The target is a nucleotide modification associated domain-containing protein: MTDIETFETQYPELSAEFKLVQQEMYELFARKQMDYGLSNIALGGDLNNKEDKNFSLTGLSIRLTDKVSRLRNLIKSGKNYVPGEGQEDTFIDIANYGIIGILVGRNKWK

The starting binder is an antibody Fv: VH: QVQLVQSGAEVKKPGASVKVSCKASGYNFNLLLINWVRQAPGQGLEWIGWILGALGITKYNEKFKGRVTMTRDTSISTAYMELSRLRSDDTAVYYCATAHLELPNYLEYWGQGTLVTVSS VL: DIQMTQSPSSLSASVGDRVTITCKASQNIGNDLAWFQQKPGKAPKALIYSAKNLQSGVPSRFSGSGSGTDFTLTISSLQPEDFATYYCQQYLYAPLTFGQGTKLEIK

The two are predicted to dock like this:
Amino acid sequence: MTDIETFETQYPELSAEFKLVQQEMYELFARKQMDYGLSNIALGGDLNNKEDKNFSLTGLSIRLTDKVSRLRNLIKSGKNYVPGEGQEDTFIDIANYGIIGILVGRNKWK
Amino acid sequence: QVQLVQSGAEVKKPGASVKVSCKASGYNFNLLLINWVRQAPGQGLEWIGWILGALGITKYNEKFKGRVTMTRDTSISTAYMELSRLRSDDTAVYYCATAHLELPNYLEYWGQGTLVTVSS
Amino acid sequence: DIQMTQSPSSLSASVGDRVTITCKASQNIGNDLAWFQQKPGKAPKALIYSAKNLQSGVPSRFSGSGSGTDFTLTISSLQPEDFATYYCQQYLYAPLTFGQGTKLEIK
């Protein structure tokens, strides 16, 4: 058995829920992307250009910093986590920004 | 809602410099992408460049390269655009306009404009 | 640089008319297009973003359509307050560029 198959066998519910969340994140990304466009990440640049790619990734890092700060504030306020509310949306944004950073690095944001 | 308030009108001679300010309020300045756009009398709109509020990283229209400098002061939520070696064809209303980094990056909010007149 | 070409340069119409303004990009810009209204002595005001999305507070008689290179702003029933100059703007690639404007005059 592969390491992946061993994990899926030993943790079947965790494995299934992780994949479900990945699909939900993709669907949200796809819907938002139709409204946001490539420029939201590229920030006016040609991402084959090293300087423009660096500018794009810098903008992305600023977004991530803000999302992390938002999570800290929500945790500090003592509000309970409720699925489908603002905390979950913030985690989804962070995760999708991570994937987008990979796509920019691979020259696949086009 | 973001509000952008610009400095007042300026009259300059050719060869001088002008520095226009744009104070932002109503949102986290570090998440603003502040653009500068000008409009000569009776003419259309021309993009000069932008500055990212957080780190002060800029991108300029090549037309203005070497003459434009954009800066900001995060402590007072203010962006600046300085245009040097002024010519009579730099006479225009200069607008700051902002995009929100986490939303579609169109120019959603505009300052009131700053008239810069360059005459001898 | 991406050139934005508007048609027509100017037009006159009567209250109640349906008005259409077009904007053509010199290359594919996806949906990264905005429409602005500007009245004399005022800053531009955003109407439409992402080609078709109506800005908050903008009357529903305004609509946007198109993608790629060909875009349209429509005013379904022209009102007296719609006298203005209209600009399209692409925001996919720097330098950000505007159309030359369309001056709408009310008969």

The site comprises mostly helical surfaces at Met34 to Asp46 and Glu51 to Lys67, with a loop around Gly44. VH covers hydrophobic Leu43, Phe55 and Ile62, while VL meets Asp35, Ser39 and the loop. Binder residues are marked VH or VL and numbered sequentially along each chain; unmarked residues are the target's. All structures and effects come from a model's prediction and assessment of the interface, not from measurement.

Round 1 makes VL Ser50Thr + VL Ala94Arg. The serine hydrogen-bonds to the Asp35 backbone, and the alanine lies against Gly44, sharing a backbone hydrogen bond. The pair is predicted to be helpful and gives the new working design. Both bonds persist, the threonine rests on Asp35, and the arginine adds a salt bridge to Asp52 and a hydrogen bond to the Leu43 backbone. VH Lys59 switches from Asp52 to Glu51, so pairing both acids may contribute.

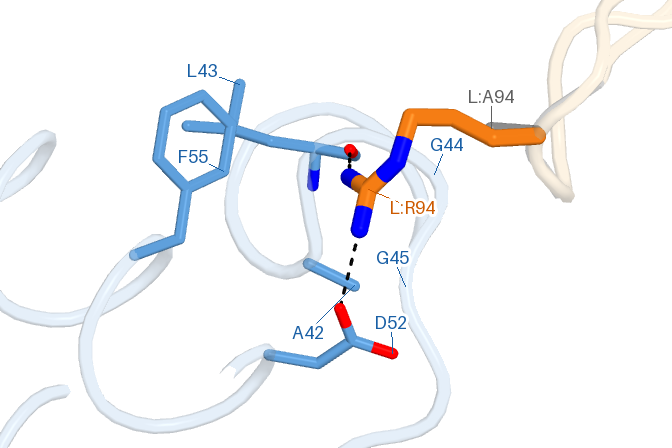
VL Ala94Arg near Leu43, Gly44 and Asp52, with the old side chain gray, the new one orange and target residues blue. Throughout, dashed lines are the polar contacts of just the one model drawn; the discussion ignores those that don't recur across predictions.

Round 2 tries VH Trp50Asp + VH Asn105Thr + VL Thr50Tyr. The tryptophan covers Leu43 and Phe55, the asparagine grazes the Ser39 region, and the threonine holds Asp35. The combination is predicted to be neutral and is set aside. The aspartate only skims Phe55, but VH Thr105 bonds to the Ser39 backbone and meets Asn40 and Leu43, while the tyrosine spans Met34 to Gly37. Gains and losses may cancel.

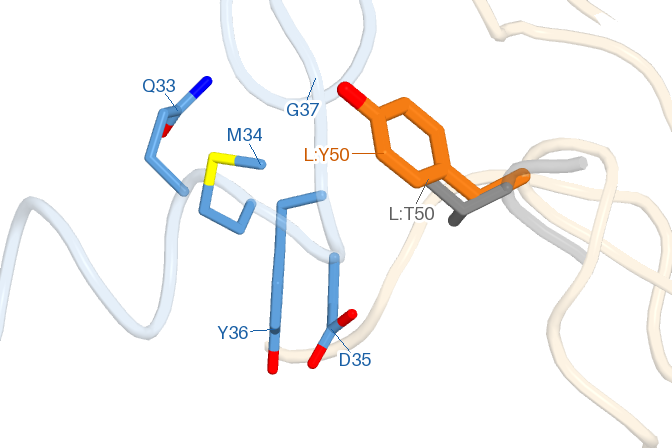
VL Thr50Tyr beside Met34, Asp35, Tyr36 and Gly37.

In round 3, VL Leu92Thr + VL Arg94Glu replaces a leucine touching Ser39 and the arginine paired with Asp52. The variant is predicted to bind worse and is dropped. The threonine makes little contact, and the glutamate loses the Leu43 bond and puts negative charge beside Asp52, where repulsion is likely.

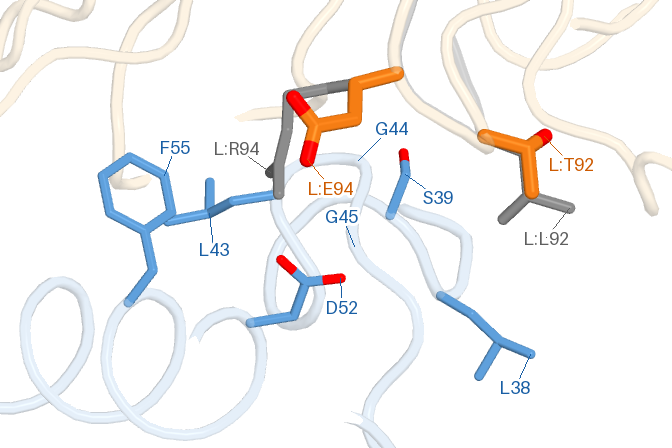
VL Leu92Thr + VL Arg94Glu with Ser39, Gly44 and Asp52.

Round 4 tests VH Glu102Asn + VL Arg94His. The glutamate pairs with Lys67 and Arg70, though close to Asp66; the arginine holds Leu43, Gly44 and Asp52. The result is a poorer predicted binder. Histidine preserves the loop hydrogen bonds, but neither new residue forms a salt bridge, a plausible reason for the decline.

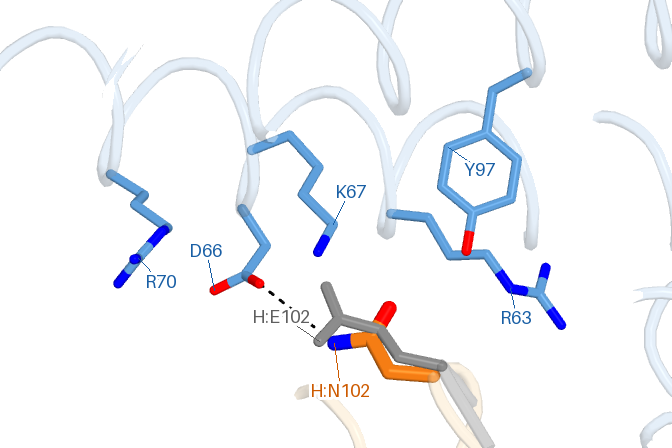
VH Glu102Asn among Arg63, Asp66, Lys67 and Arg70.

Round 5 makes one change, VH Leu33Phe, at a leucine that just reaches Leu43. It is predicted to be harmful. The ring contacts Leu43 and Phe55, but VH Leu52 loses Phe55, and VH Leu101 loses Leu43 and its hydrogen bond to Asn40. The added bulk seems to displace well-seated neighbours.

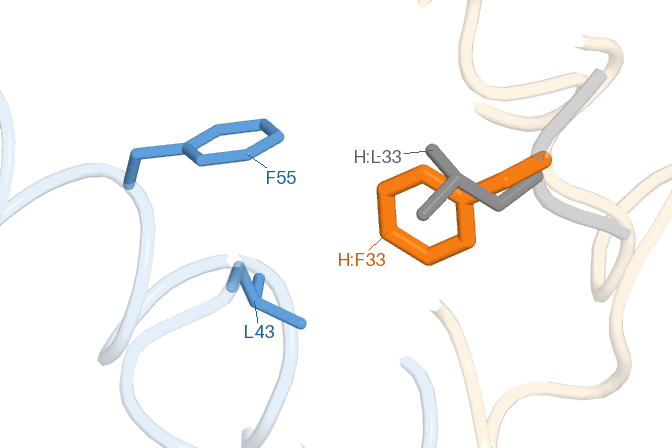
VH Leu33Phe next to Leu43 and Phe55.

Round 6 combines VH Leu101Gln + VL Lys52His. The leucine nestles among Leu43, Ile62 and Arg63, its backbone bonded to Asn40 and Arg63; the lysine pairs with Asp35. These changes are predicted to be deleterious, so the round 1 design stands. The glutamine keeps only faint contacts and the histidine no consistent ones. A polar amide probably suits this hydrophobic patch poorly, though the lost salt bridge may also matter.

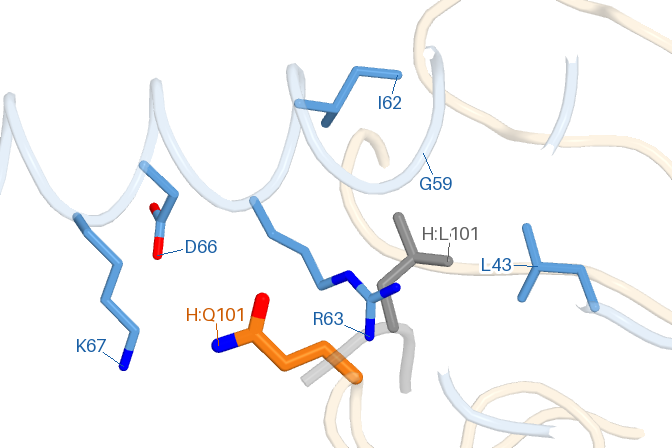
VH Leu101Gln with Leu43, Ile62 and Arg63.

Round 7 introduces VH Asn105Leu + VL Thr50Ser + VL Leu96Phe. The asparagine sits loosely near Ser39 and Leu43, the threonine contacts Asp35, and VL Leu96 has no stable target partner. This is a better predicted binder and becomes the working design. VH Leu105 presses against Ser39 and Leu43, the phenylalanine reaches Gly44, and the restored serine keeps the Asp35 backbone bond. Nonpolar filling around the loop is the likely benefit, though no change is isolated.

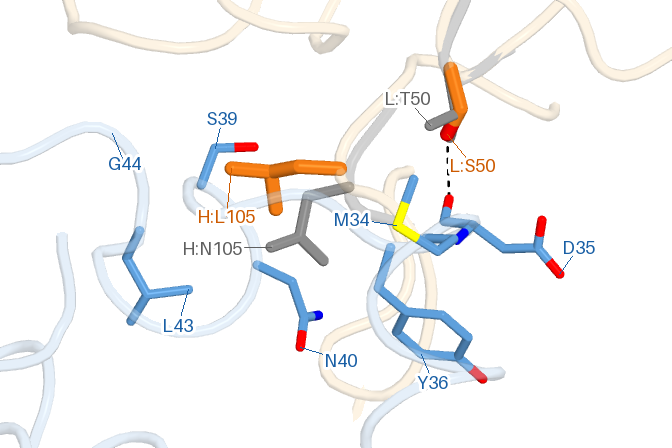
VH Asn105Leu + VL Thr50Ser near Asp35, Ser39 and Leu43.

Round 8 applies VH Leu105Phe + VL Arg94Met to the leucine on Ser39 and Leu43 and the arginine linking the loop to Asp52. The pair is predicted to be harmful and is discarded. The ring adds contact with Asn40, but methionine supplies neither the Asp52 salt bridge nor the Leu43 hydrogen bond. Those losses, or crowding by the ring, could be responsible.

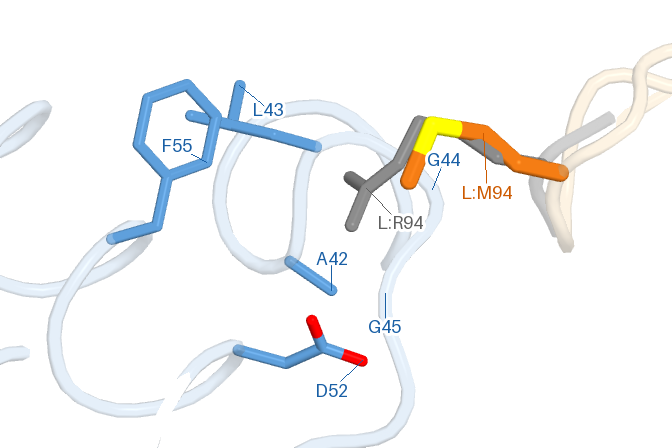
VL Arg94Met beside Leu43, Gly44 and Asp52.

In round 9, VH Glu102Lys + VL Asn31Phe alters the glutamate paired with Lys67 and an asparagine that brushes Met34. The changes are predicted to be harmless but bring no gain and are not kept. The lysine pairs with Asp66 while lying near Lys67, and the ring covers Met34 to Gly37. With opposite target charges adjacent, reversal probably just exchanges which one attracts and which repels.

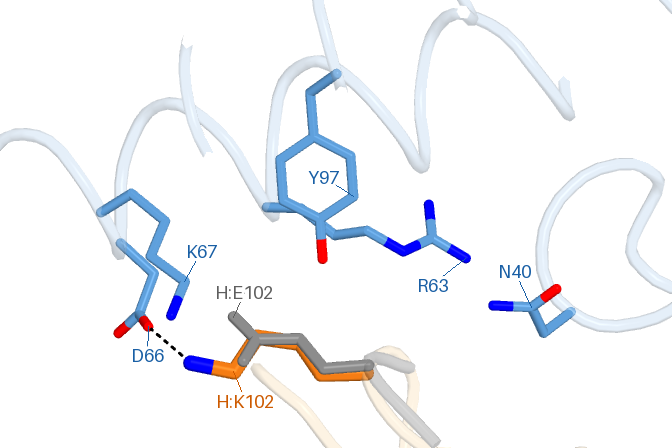
VH Glu102Lys with Arg63, Asp66 and Lys67.

Round 10 makes VL Tyr91Leu, where the tyrosine hydrogen-bonds through its backbone to Ser39. The change is predicted to be beneficial and joins the working design. The bond remains and no new contact appears, so the contacts do not explain the gain.

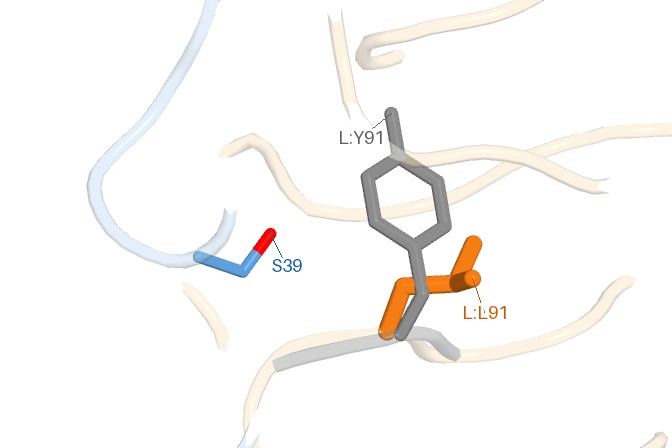
VL Tyr91Leu next to Ser39.

Round 11 tries VH Pro104Ile + VL Asp32Asn + VL Tyr93Asn. The proline rests on Tyr36, the aspartate touches Gly37 and bonds to Ser39, and the tyrosine covers Gly45. The variant is predicted to bind far worse. The Tyr36 contact and Ser39 bond survive, but packing against Gly37 and Gly45 fades, and VH Glu102 loses its backbone bond to Tyr36. Several losses may add up.

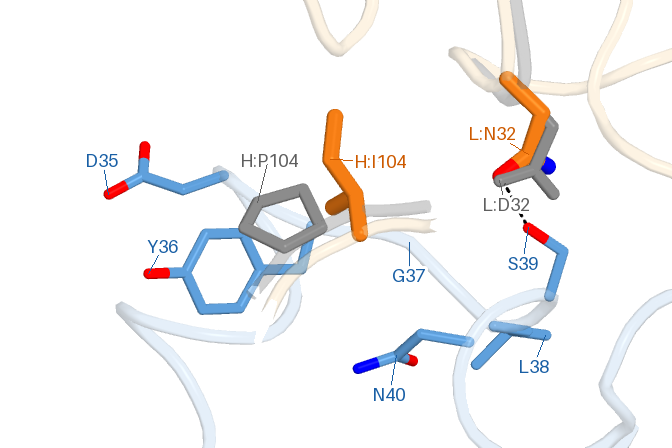
VH Pro104Ile + VL Asp32Asn around Tyr36, Gly37 and Ser39.

Round 12 returns to the working design and tests VH Pro104Ile alone, again opposite Tyr36. It is predicted to be deleterious, though less so than the triple change. Isoleucine still meets Tyr36, but hydrogen bonds from VH Glu102 to Tyr36 and VL Asn53 to Asp35 disappear. Proline's rigid ring may hold its loop in a useful shape.

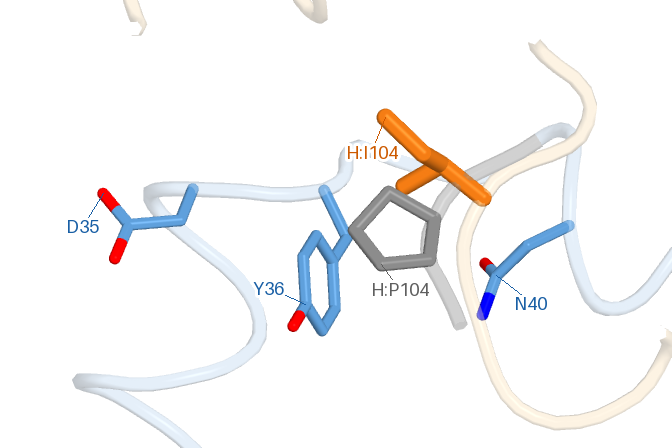
VH Pro104Ile with Asp35, Tyr36 and Asn40.

Round 13 pairs VL Leu91Phe + VL Arg94Lys. The leucine's backbone bonds to Ser39, and the arginine engages Leu43, Gly44 and Asp52. This is a much poorer predicted binder and is dropped. The Ser39 bond and Asp52 salt bridge remain, but the Leu43 bond and close fit against Gly44 go. Positive charge alone may not replace arginine's broad hydrogen-bonding group, and an aromatic ring at VL 91 is also the less favored option in round 10.

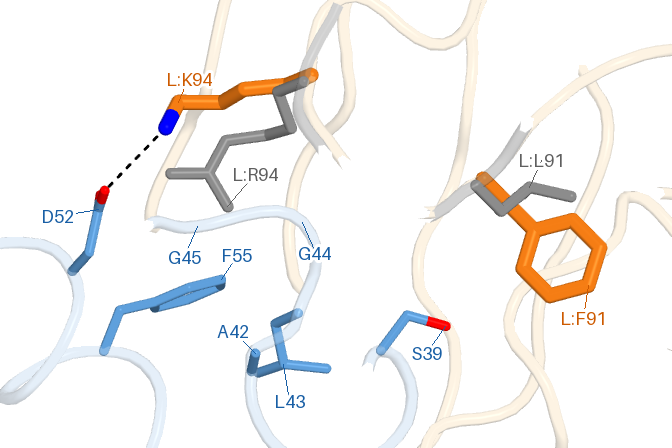
VL Leu91Phe + VL Arg94Lys near Ser39, Leu43, Gly44 and Asp52.

Round 14 makes VL Gly30Asp + VL Asp32Asn. The glycine has no regular target contact, while VL Asp32 meets Gly37 and Ser39. The pair is predicted to be neutral, leaving the working design unchanged. VL Asp30 finds no partner and VL Asn32 touches only lightly, suggesting that these contacts are dispensable and that VL Asp32Asn is not the main cost in round 11.

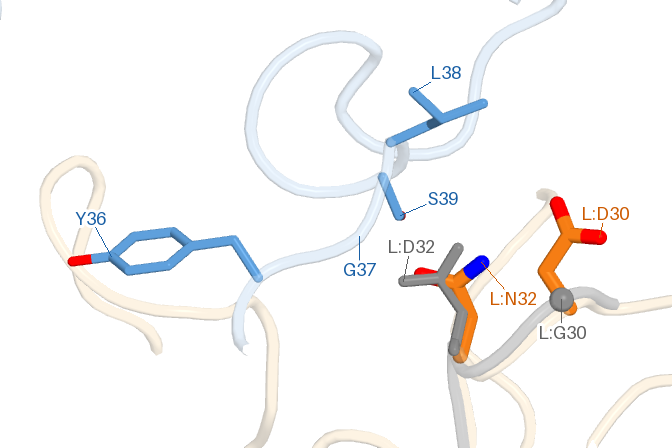
VL Gly30Asp + VL Asp32Asn with Tyr36 through Ser39.

Round 15 tests VH Leu31Phe + VH Leu52Ile, at leucines lying against Asp66 and Ile62 respectively. The variant is predicted to bind worse. The ring reaches both residues and the isoleucine shifts to Phe55, while VH Glu102 loses its links to Tyr36 and Lys67. Repacking this edge may disturb the neighbouring loop.

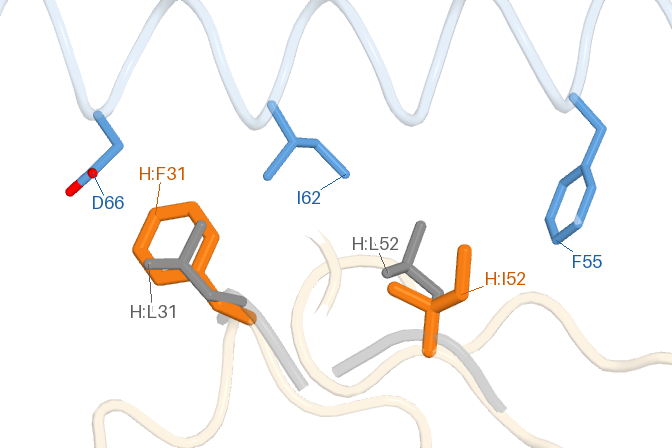
VH Leu31Phe + VH Leu52Ile beside Phe55, Ile62 and Asp66.

The best design is that of round 10, carrying VH Asn105Leu + VL Tyr91Leu + VL Ala94Arg + VL Leu96Phe. It has a confidently modelled interface and is predicted to bind far better than the start: VH: QVQLVQSGAEVKKPGASVKVSCKASGYNFNLLLINWVRQAPGQGLEWIGWILGALGITKYNEKFKGRVTMTRDTSISTAYMELSRLRSDDTAVYYCATAHLELPLYLEYWGQGTLVTVSS VL: DIQMTQSPSSLSASVGDRVTITCKASQNIGNDLAWFQQKPGKAPKALIYSAKNLQSGVPSRFSGSGSGTDFTLTISSLQPEDFATYYCQQLLYRPFTFGQGTKLEIK

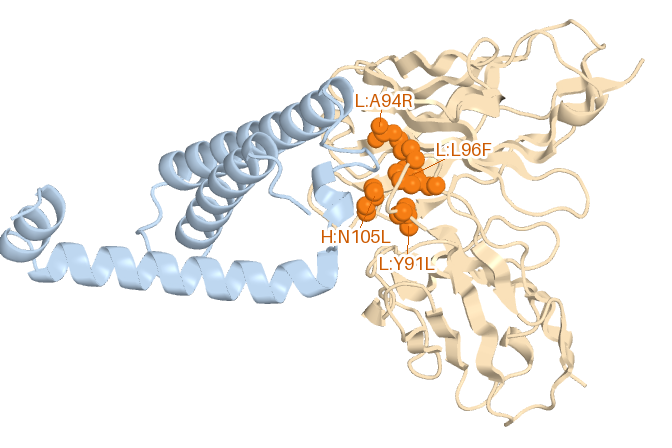
The final complex, with the target pale blue, the binder pale orange and side chains that differ from the start as orange spheres.

The predictions favor a binder that grips the Leu43 and Gly44 backbone while pairing with Asp52. Of the residues tried at VL 94, only arginine does all this, although it is never varied alone. Nearby they favor nonpolar side chains: leucine at VH 105 together with phenylalanine at VL 96, and leucine over an aromatic at VL 91. They also favor retaining hydrophobic VH Leu101 against Leu43 and Ile62, rigid VH Pro104 against Tyr36, and perhaps a charge of either sign at VH 102. They argue against acid beside Asp52, a polar residue at VH 101, and added bulk at VH 33 or possibly VH 31, where new contacts come at the expense of existing ones.